The target is a carboxymuconolactone decarboxylase family protein from Burkholderiales.

Target sequence: MLTTERKPSSAVLAAANAQAMAHYRDMRVALMPAPGVDTATCEIVLAMQLALRGHEVPFKVHAMRAMAQGVSPSQLEGLLMAGLGVTFVAFEAARALEWLREAQAEAHQSASLPNSNDPGPGPQ

Starting antibody Fv, numbered sequentially along each chain: VH: QVQLQQSGPRLVRPSQTLSLTCAISGDSVSDAYVSWSWIRQSPSRGLEWLGRTYSDYYYENKYAVSVESRITVNPDTSRNQFTLQLNSVTPEDTALYYCARTNFVVPPPGAFGYWGQGTLVTVSS VL: QSALTQPASVSGSPGQSITISCTGTSSEVGGGSLIHWYQQHPDKAPKVLLYENSKRASGVSSRFSGSKSGNTASLTISGLQAEDQADYHCQSSGINSPPVFGGGTKLTVL

Structure prediction before any mutation:
């Protein structure tokens, strides 16, 4: 299957009108996190809603943000599976699990040397 | 392979600002899958996480409560590095300072998988 | 901010098994929190040994194993070897929690 790498919607919209997207970004910052709710919980909720809606790119973005806040990939798998039979039918849960695995594969690739800076000497 | 190379002064006077730099090779400071941290180590307190920076514009840096009023961690995309600024230092800030990288998506997720070589900083008159 | 509790030191003879404990609150160690373990040789940076309570980092011997029960995580080293002599640190990781390290344990191989 041929897959086309797509930019996040925000990047495409910013190319059309950067000033408007700066205000959009300010709105997003102002809304997160919800009052009295930690950031990880907000990102989990958004990721699960996006998984249900079938929105691959935004799901990966918000899943990564949840993981940046301490949610492990295995915890996200468990949350997707907890929805099976309640909010997700089988293909929806399976699809989101595949997206999470794809994000992990992309993360492995991004560890490649990204520029021409001097090699870092010394052991880990 | 990812490598972290530290630089900065080893002696700082009380009340001054401690500044350290961590140069990155094999990865980008703007990598969406990682966070970049400073951790220090002293005989009395052991390992102590100080703070981290992210590439995601939705989130501000996070800092340990013990230093949050005095610390700044900044990425530098043009030099592919990140820095520590710790203001108003006292002798209690004497420690071995490390920069470290966490990938939060792949094994070992949430752990500090790559560390710099360490910089021993002494704060004294 | 409090450190997780580890014994200051442990010792064992080559070939023996030893266990290092790491104790904290239910929010630090218990519940859904995840514990990582680091090995640190003298004058070197820490190295990830175990992550998420019991998973071994790449290249780590199966002599290293981990478990968690209640508010205590444990690192077990079987078949002690001279090169296991090092400092060992636990670290908690949780949802919306800053990383918290244990006080460290010096392992001496007799």
């Amino acid at each position: 299957m041929l897959t086309t790498e797509r930019k996040p919607s925000s990047a495409v919209l910013a190319a059309a009108n950067a000033q408007a997207m700066a205000h959009y970004r300010d709105m997003r910052v102002a809304l997160m996190p919800a009052p009295g709710v930690d950031t990880a919980t907000c990102e989990i909720v958004l990721a699960m809603q996006l998984a249900l809606r079938g929105h691959e790119v935004p799901f990966k973005v918000h899943a990564m943000r949840a993981m940046a806040q301490g949610v492990s990939p295995s915890q996200l798998e468990g949350l997707l599976m907890a929805g099976l039979g309640v909010t997700f039918v089988a293909f929806e849960a399976a699809r989101a699990l595949e997206w999470l695995r794809e994000a992990q594969a992309e993360a492995h690739q991004s560890a490649s040397l990204p520029n021409s800076n001097d090699p870092g000497p010394g052991p880990q | 392979q990812v490598q972290l190379q530290q630089s900065g002064p080893r002696l700082v006077r009380p009340s001054q600002t401690l500044s350290l730099t961590c140069a990155i090779s094999g990865d980008s400071v703007s990598d969406a899958y990682v966070s970049w941290s400073w951790i220090r180590q002293s005989p009395s307190r052991g390992l102590e996480w100080l703070g981290r920076t992210y590439s995601d514009y939705y989130y501000e840096n996070k800092y340990a409560v013990s230093v949050e009023s005095r610390i700044t961690v900044n990425p530098d995309t043009s030099r592919n590095q990140f820095t520590l600024q710790l203001n108003s230092v006292t002798p209690e800030d004497t420690a071995l300072y490390y920069c470290a990288r966490t990938n939060f998506v792949v094994p070992p997720p949430g752990a500090f998988g790559y560390w710099g070589q360490g910089t021993l900083v002494t704060v004294s008159s | 901010q409090s450190a997780l509790t580890q014994p200051a030191s442990v010792s064992g003879s080559p070939g023996q098994s030893i266990t290092i404990s790491c104790t904290g609150t239910s929010s630090e160690v218990g519940g859904g929190s995840l514990i990582h373990w680091y090995q640190q040789h003298p004058d070197k940076a820490p190295k990830v040994l175990l992550y998420e309570n019991s998973k071994r980092a790449s290249g780590v011997s199966s002599r290293f194993s981990g478990s968690k029960s209640g508010n205590t995580a444990s690192l077990t080293i079987s078949g002690l070897q001279a090169e296991d002599q090092a400092d060992y640190h636990c670290q908690s990781s949780g949802i919306n929690s800053p990383p918290v390290f244990g006080g460290g344990t010096k392992l001496t191989v007799l």

All structures and effects on binding described here are inferred by computation, and none has been measured.

The first candidate carries light-chain S93Q, at a CDR-L3 serine with no lasting target contact. Predicted affinity rises, and this becomes the working design. The glutamine hydrogen-bonds to the backbone of target G70, probably because its longer side chain spans a gap that serine cannot.

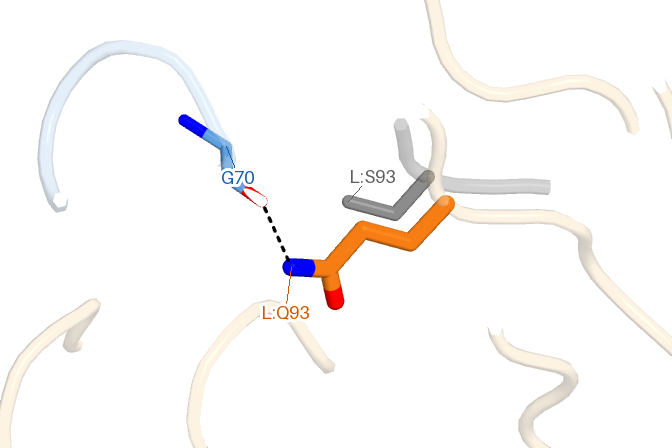
Light-chain S93Q beside target G70, with the old side chain gray, the new one orange and the target blue. Each close-up shows one of several predicted models, with close polar atoms joined by dashes; the text goes by what most predictions agree on, which may be fewer bonds.

Heavy-chain Y33E and Y59N replace a CDR-H1 tyrosine lying against target M64, E106, A107 and S110, and a CDR-H2 tyrosine resting on target R65. The candidate ranks lower and is dropped. E33 keeps only target M64, N59 makes no stable contact, and the pose shifts. Both polar replacements likely bury less helix surface.

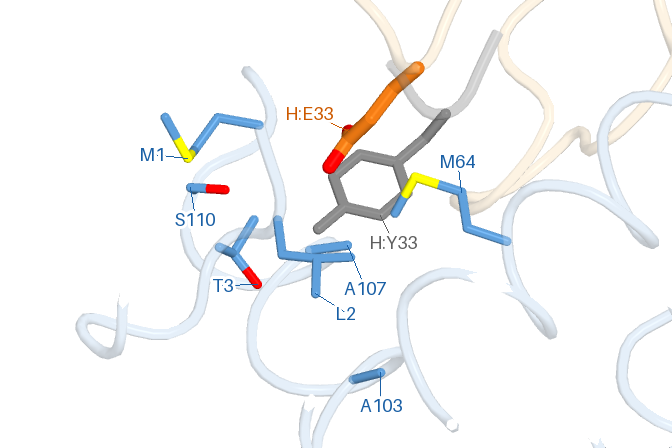
Heavy-chain Y33E with target M64, A103, A107 and S110.

Heavy-chain Y59L alters the same contact with target R65, alongside E60K at a CDR-H2 position with no steady partner. Predicted affinity increases, and both mutations are kept. L59 meets target R65 and A68, K60 grazes target V29, and heavy-chain D56 forms a salt bridge with target R65. A smaller hydrophobic residue may help the loop settle, though the two effects are not separated.

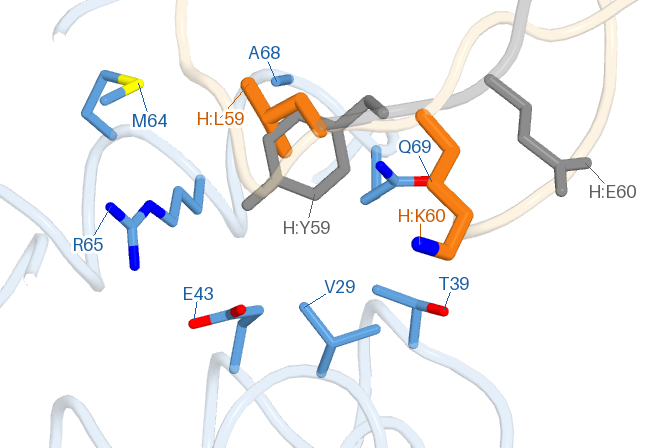
Heavy-chain Y59L and E60K with target V29, R65 and A68.

Next come heavy-chain A32I, Y57E and L59V. A32 grazes target M64, Y57 leans on target R25, and L59 contacts target R65 and A68. This candidate ranks higher and becomes the working design. In a shifted pose, E57 forms a salt bridge with target R25, V59 retains target R65, and I32 remains marginal. Charge pairing is a plausible contributor, but no mutation is tested alone.

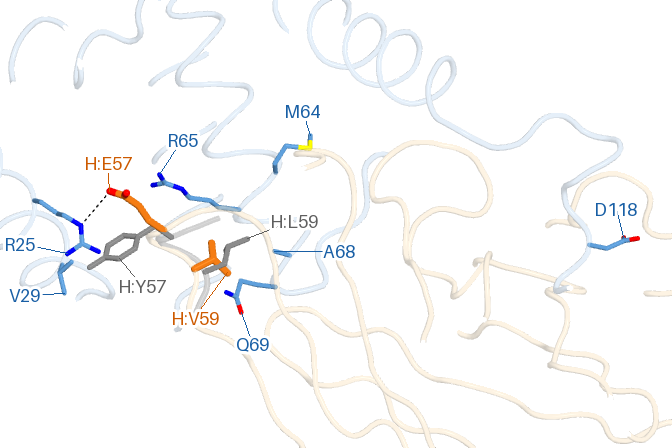
Heavy-chain L59V and Y57E with target R25, R65 and A68.

Heavy-chain V59Y changes a contact with target R65, together with heavy-chain Y114N, outside the interface, and light-chain G94L, which lightly touches target Q69 and G70. Predicted affinity falls sharply, so the working design stands. Y59 reaches target R65 and A68, but the pose moves and heavy-chain D56 loses its salt bridge. Added bulk or lost glycine flexibility could be responsible.

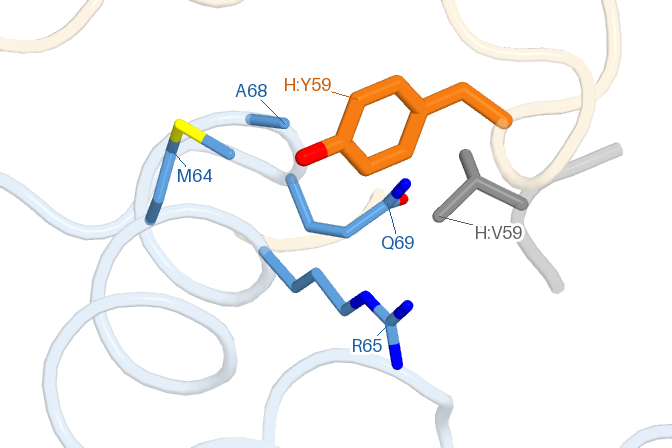
Heavy-chain V59Y with target M64, R65, A68 and Q69.

Heavy-chain V105I enlarges a CDR-H3 residue seated against target M64, M67 and Q104. The ranking hardly moves, and valine stays. Isoleucine adds target P73, L100 and A103, loses M64, and preserves the backbone hydrogen bond to Q104, suggesting an even trade in hydrophobic packing.

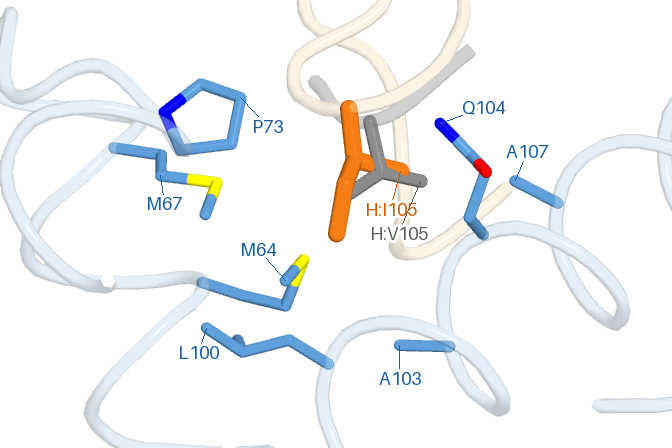
Heavy-chain V105I among target M64, M67, P73, L100 and Q104.

Heavy-chain Y54L and F104I remove aromatic rings, the first from target A68 and the second from target M64, M67 and A68. By the model, this candidate is much less likely to bind, and it is discarded. The pose shifts, with L54 only brushing target A68 and I104 losing it. Broad rings appear to cover this small residue better than branched side chains do.

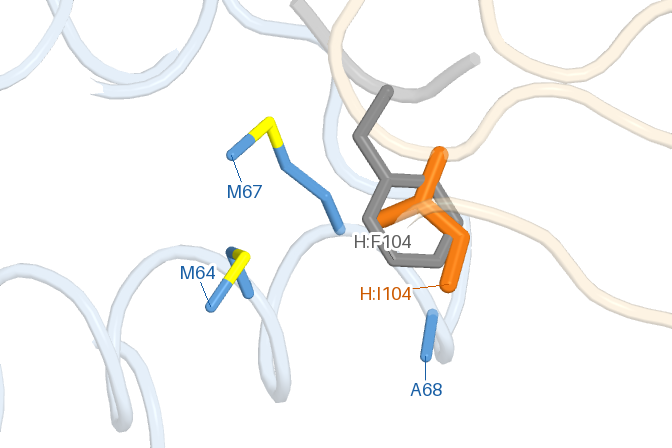
Heavy-chain F104I with target M64, M67 and A68.

Light-chain E52L changes a residue skimming target S72 and S74, while light-chain N96S changes one that contacts target D38 and A40 and bonds backbone to backbone with Q69. Predicted affinity decreases, and neither is kept. S96 gains hydrogen bonds to target D38 and the A40 backbone, but L52 disengages and light-chain I95 loses target Q75. These losses may outweigh the new bonds.

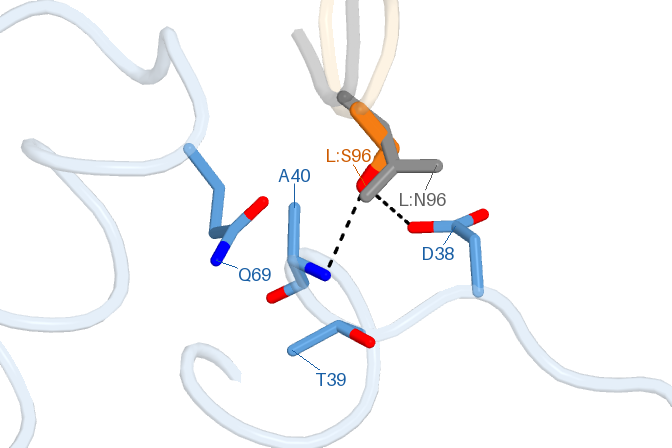
Light-chain N96S with target D38, A40 and Q69.

Heavy-chain V106D, at a contact with target A107 and H108, is combined with light-chain A57P, off the interface, and light-chain N96G, beside target D38, A40 and Q69. Predicted affinity is about level, leaving the working design unchanged. D106 hydrogen-bonds to target H108, while G96 keeps only the backbone bond to target Q69. The new polar contact may offset lost packing.

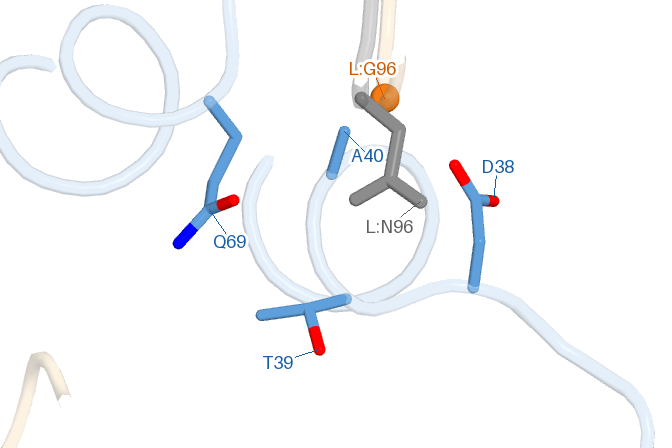
Light-chain N96G with target D38, A40 and Q69.

Heavy-chain R52F and light-chain E52S affect faint contacts, with target A68 and Q69 and with target S72 and S74, respectively. The candidate ranks far lower and is rejected. No reliable binding arrangement emerges, so contacts cannot explain the result, although the arginine might support the surrounding loops.

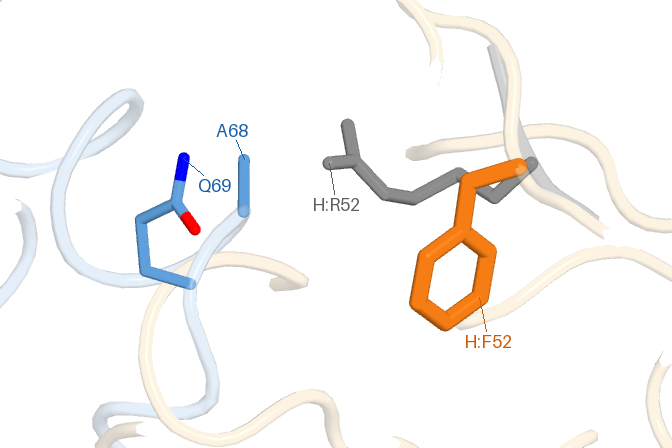
Heavy-chain R52F overlaid on the working design's pose, with target A68 and Q69.

Heavy-chain R101N shortens a CDR-H3 residue that just reaches target A111. It ranks about the same and is not adopted. Asparagine has no lasting target contact, suggesting that the original one contributes little.

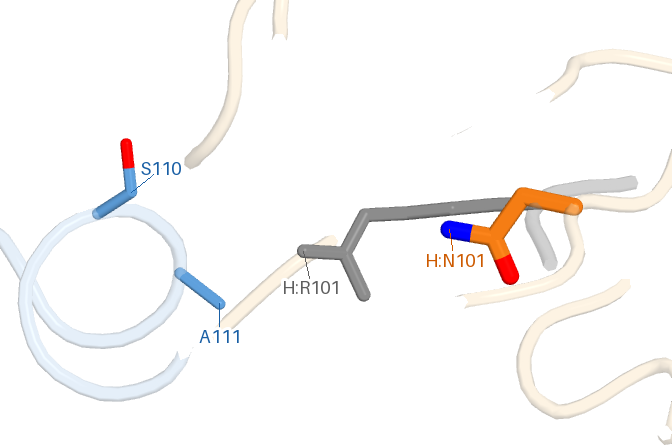
Heavy-chain R101N near target S110 and A111.

Heavy-chain Y54W enlarges the ring on target A68. With it come heavy-chain N103D, at a faint contact with target A107, and light-chain L34P, at the edge of target S72 and Q75. A large fall in predicted affinity rules the set out. W54 spreads over target M64, R65 and A68, but the pose shifts and light-chain I95 loses target V71 and Q75. The larger ring or the proline may disturb the fit.

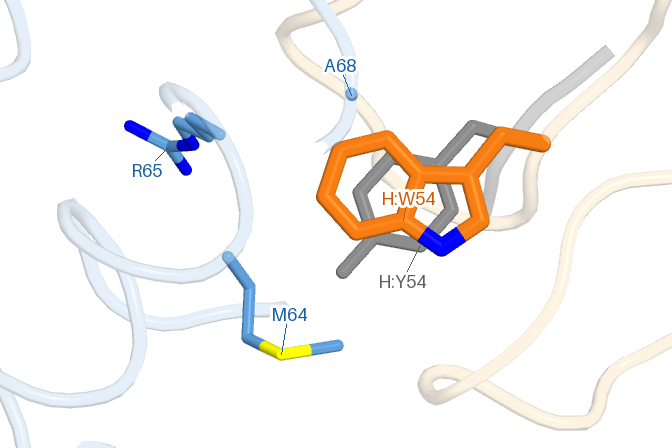
Heavy-chain Y54W with target M64, R65 and A68.

Heavy-chain Y58I replaces a ring spanning target R25, V29 and R65, and light-chain G32N alters a residue whose backbone bonds to target Q75. The model rates binding less likely, and both are dropped. N32 preserves its bond, but in the shifted pose I58 misses target V29 and heavy-chain F104 loses target M64. Reduced packing is a possible cause.

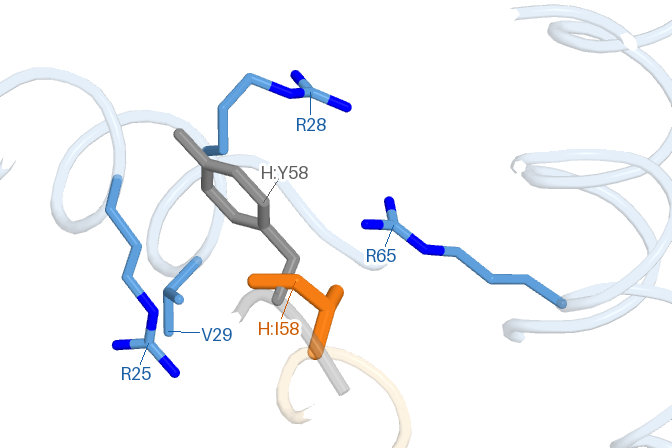
Heavy-chain Y58I with target R25, V29 and R65.

Heavy-chain D31Y and light-chain G32S modify residues hydrogen-bonded to target S110 and Q75, respectively, and light-chain K55S changes one grazing target S74. Predicted affinity is essentially unchanged, and none is retained. As the pose shifts, Y31 lies against target A107 and S110 and bonds to the A107 backbone, S32 keeps its backbone bond, and S55 disengages. The exchanged contacts seem comparable in value.

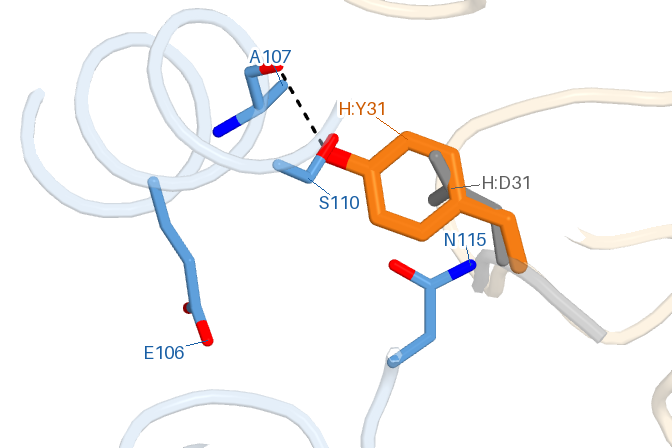
Heavy-chain D31Y with target E106, A107 and S110.

Heavy-chain Y33F removes the hydroxyl from a residue hydrogen-bonded to target E106, and light-chain Q93S reverts the glutamine bonded to target G70. Predicted affinity decreases steeply, and the working design stays. F33 retains the ring's packing, but both hydrogen bonds vanish. The first candidate supports a cost for losing the glutamine, while the hydroxyl's share remains uncertain.

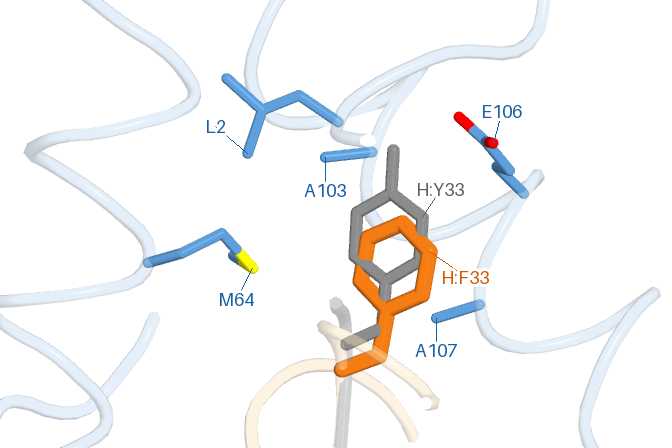
Heavy-chain Y33F with target M64, A103, E106 and A107.

Heavy-chain V106Q, P109L and Y114D all lie in CDR-H3, where V106 meets target A107 and H108, P109 rests on target P73, and Y114 has no stable target contact. The candidate ranks much lower and is set aside. It cannot be placed reliably on the target, so its contacts are unknown. The loop may lose its shape without the proline or the tyrosine.

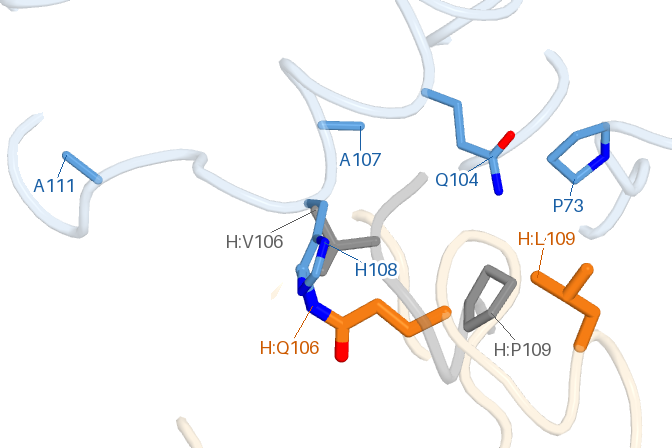
Heavy-chain V106Q and P109L with target P73, A107 and H108.

Heavy-chain D27N neutralizes a CDR-H1 residue that brushes target S110. Predicted affinity holds roughly steady, and the mutation is not kept. N27 only skims target S110 and A111, so charge seems to matter little here.

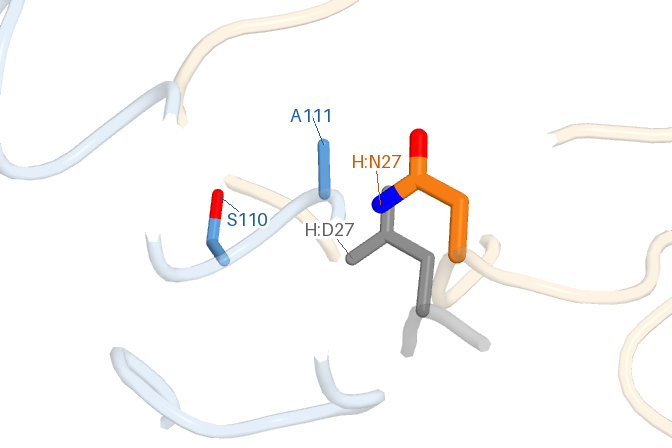
Heavy-chain D27N near target S110 and A111.

The best design overall is the fourth candidate, which ranks far higher than the start. It differs by heavy-chain A32I, Y57E, Y59V and E60K and light-chain S93Q.

Final sequence: VH: QVQLQQSGPRLVRPSQTLSLTCAISGDSVSDIYVSWSWIRQSPSRGLEWLGRTYSDEYVKNKYAVSVESRITVNPDTSRNQFTLQLNSVTPEDTALYYCARTNFVVPPPGAFGYWGQGTLVTVSS VL: QSALTQPASVSGSPGQSITISCTGTSSEVGGGSLIHWYQQHPDKAPKVLLYENSKRASGVSSRFSGSKSGNTASLTISGLQAEDQADYHCQSQGINSPPVFGGGTKLTVL

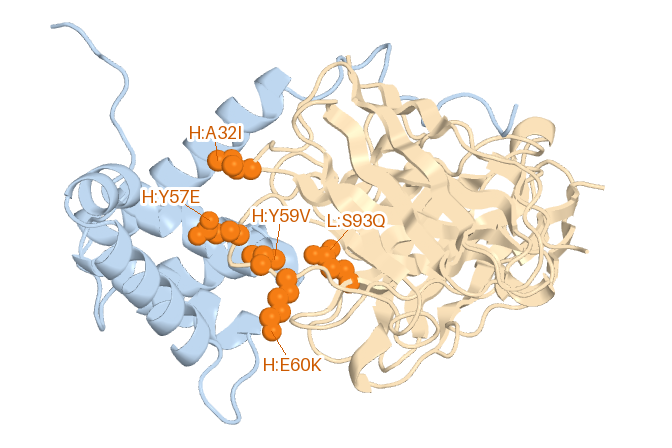
The final complex, with the target pale blue, the binder pale orange and side chains that differ from the start as orange spheres.

The predictions favor a binder that covers the helical patch at target M64, M67 and A68 with aromatic residues, here heavy-chain Y33, Y54 and F104, with Y33 also bonding to target E106. Nearby, heavy-chain position 105 accepts valine or isoleucine, and heavy-chain P109 covers target P73. Target R25 and R65 appear best matched by acidic residues at heavy-chain 56 and 57, tyrosine at 58 and a modest aliphatic side chain at 59. Along the target's loops, the predictions favor light-chain glutamine at 93 to reach the backbone of target G70, the only gain isolated to a single mutation. Light-chain I95 adds hydrophobic packing, and light-chain 96 holds target Q69 through its backbone.

The predictions disfavor designs that strip the central rings, add bulk at heavy-chain 54 or 59, or replace possible loop supports such as heavy-chain R52, P109 and Y114, although each of these cautions rests on combined mutations. Peripheral heavy-chain 27 and 101 tolerate asparagine with no clear predicted benefit.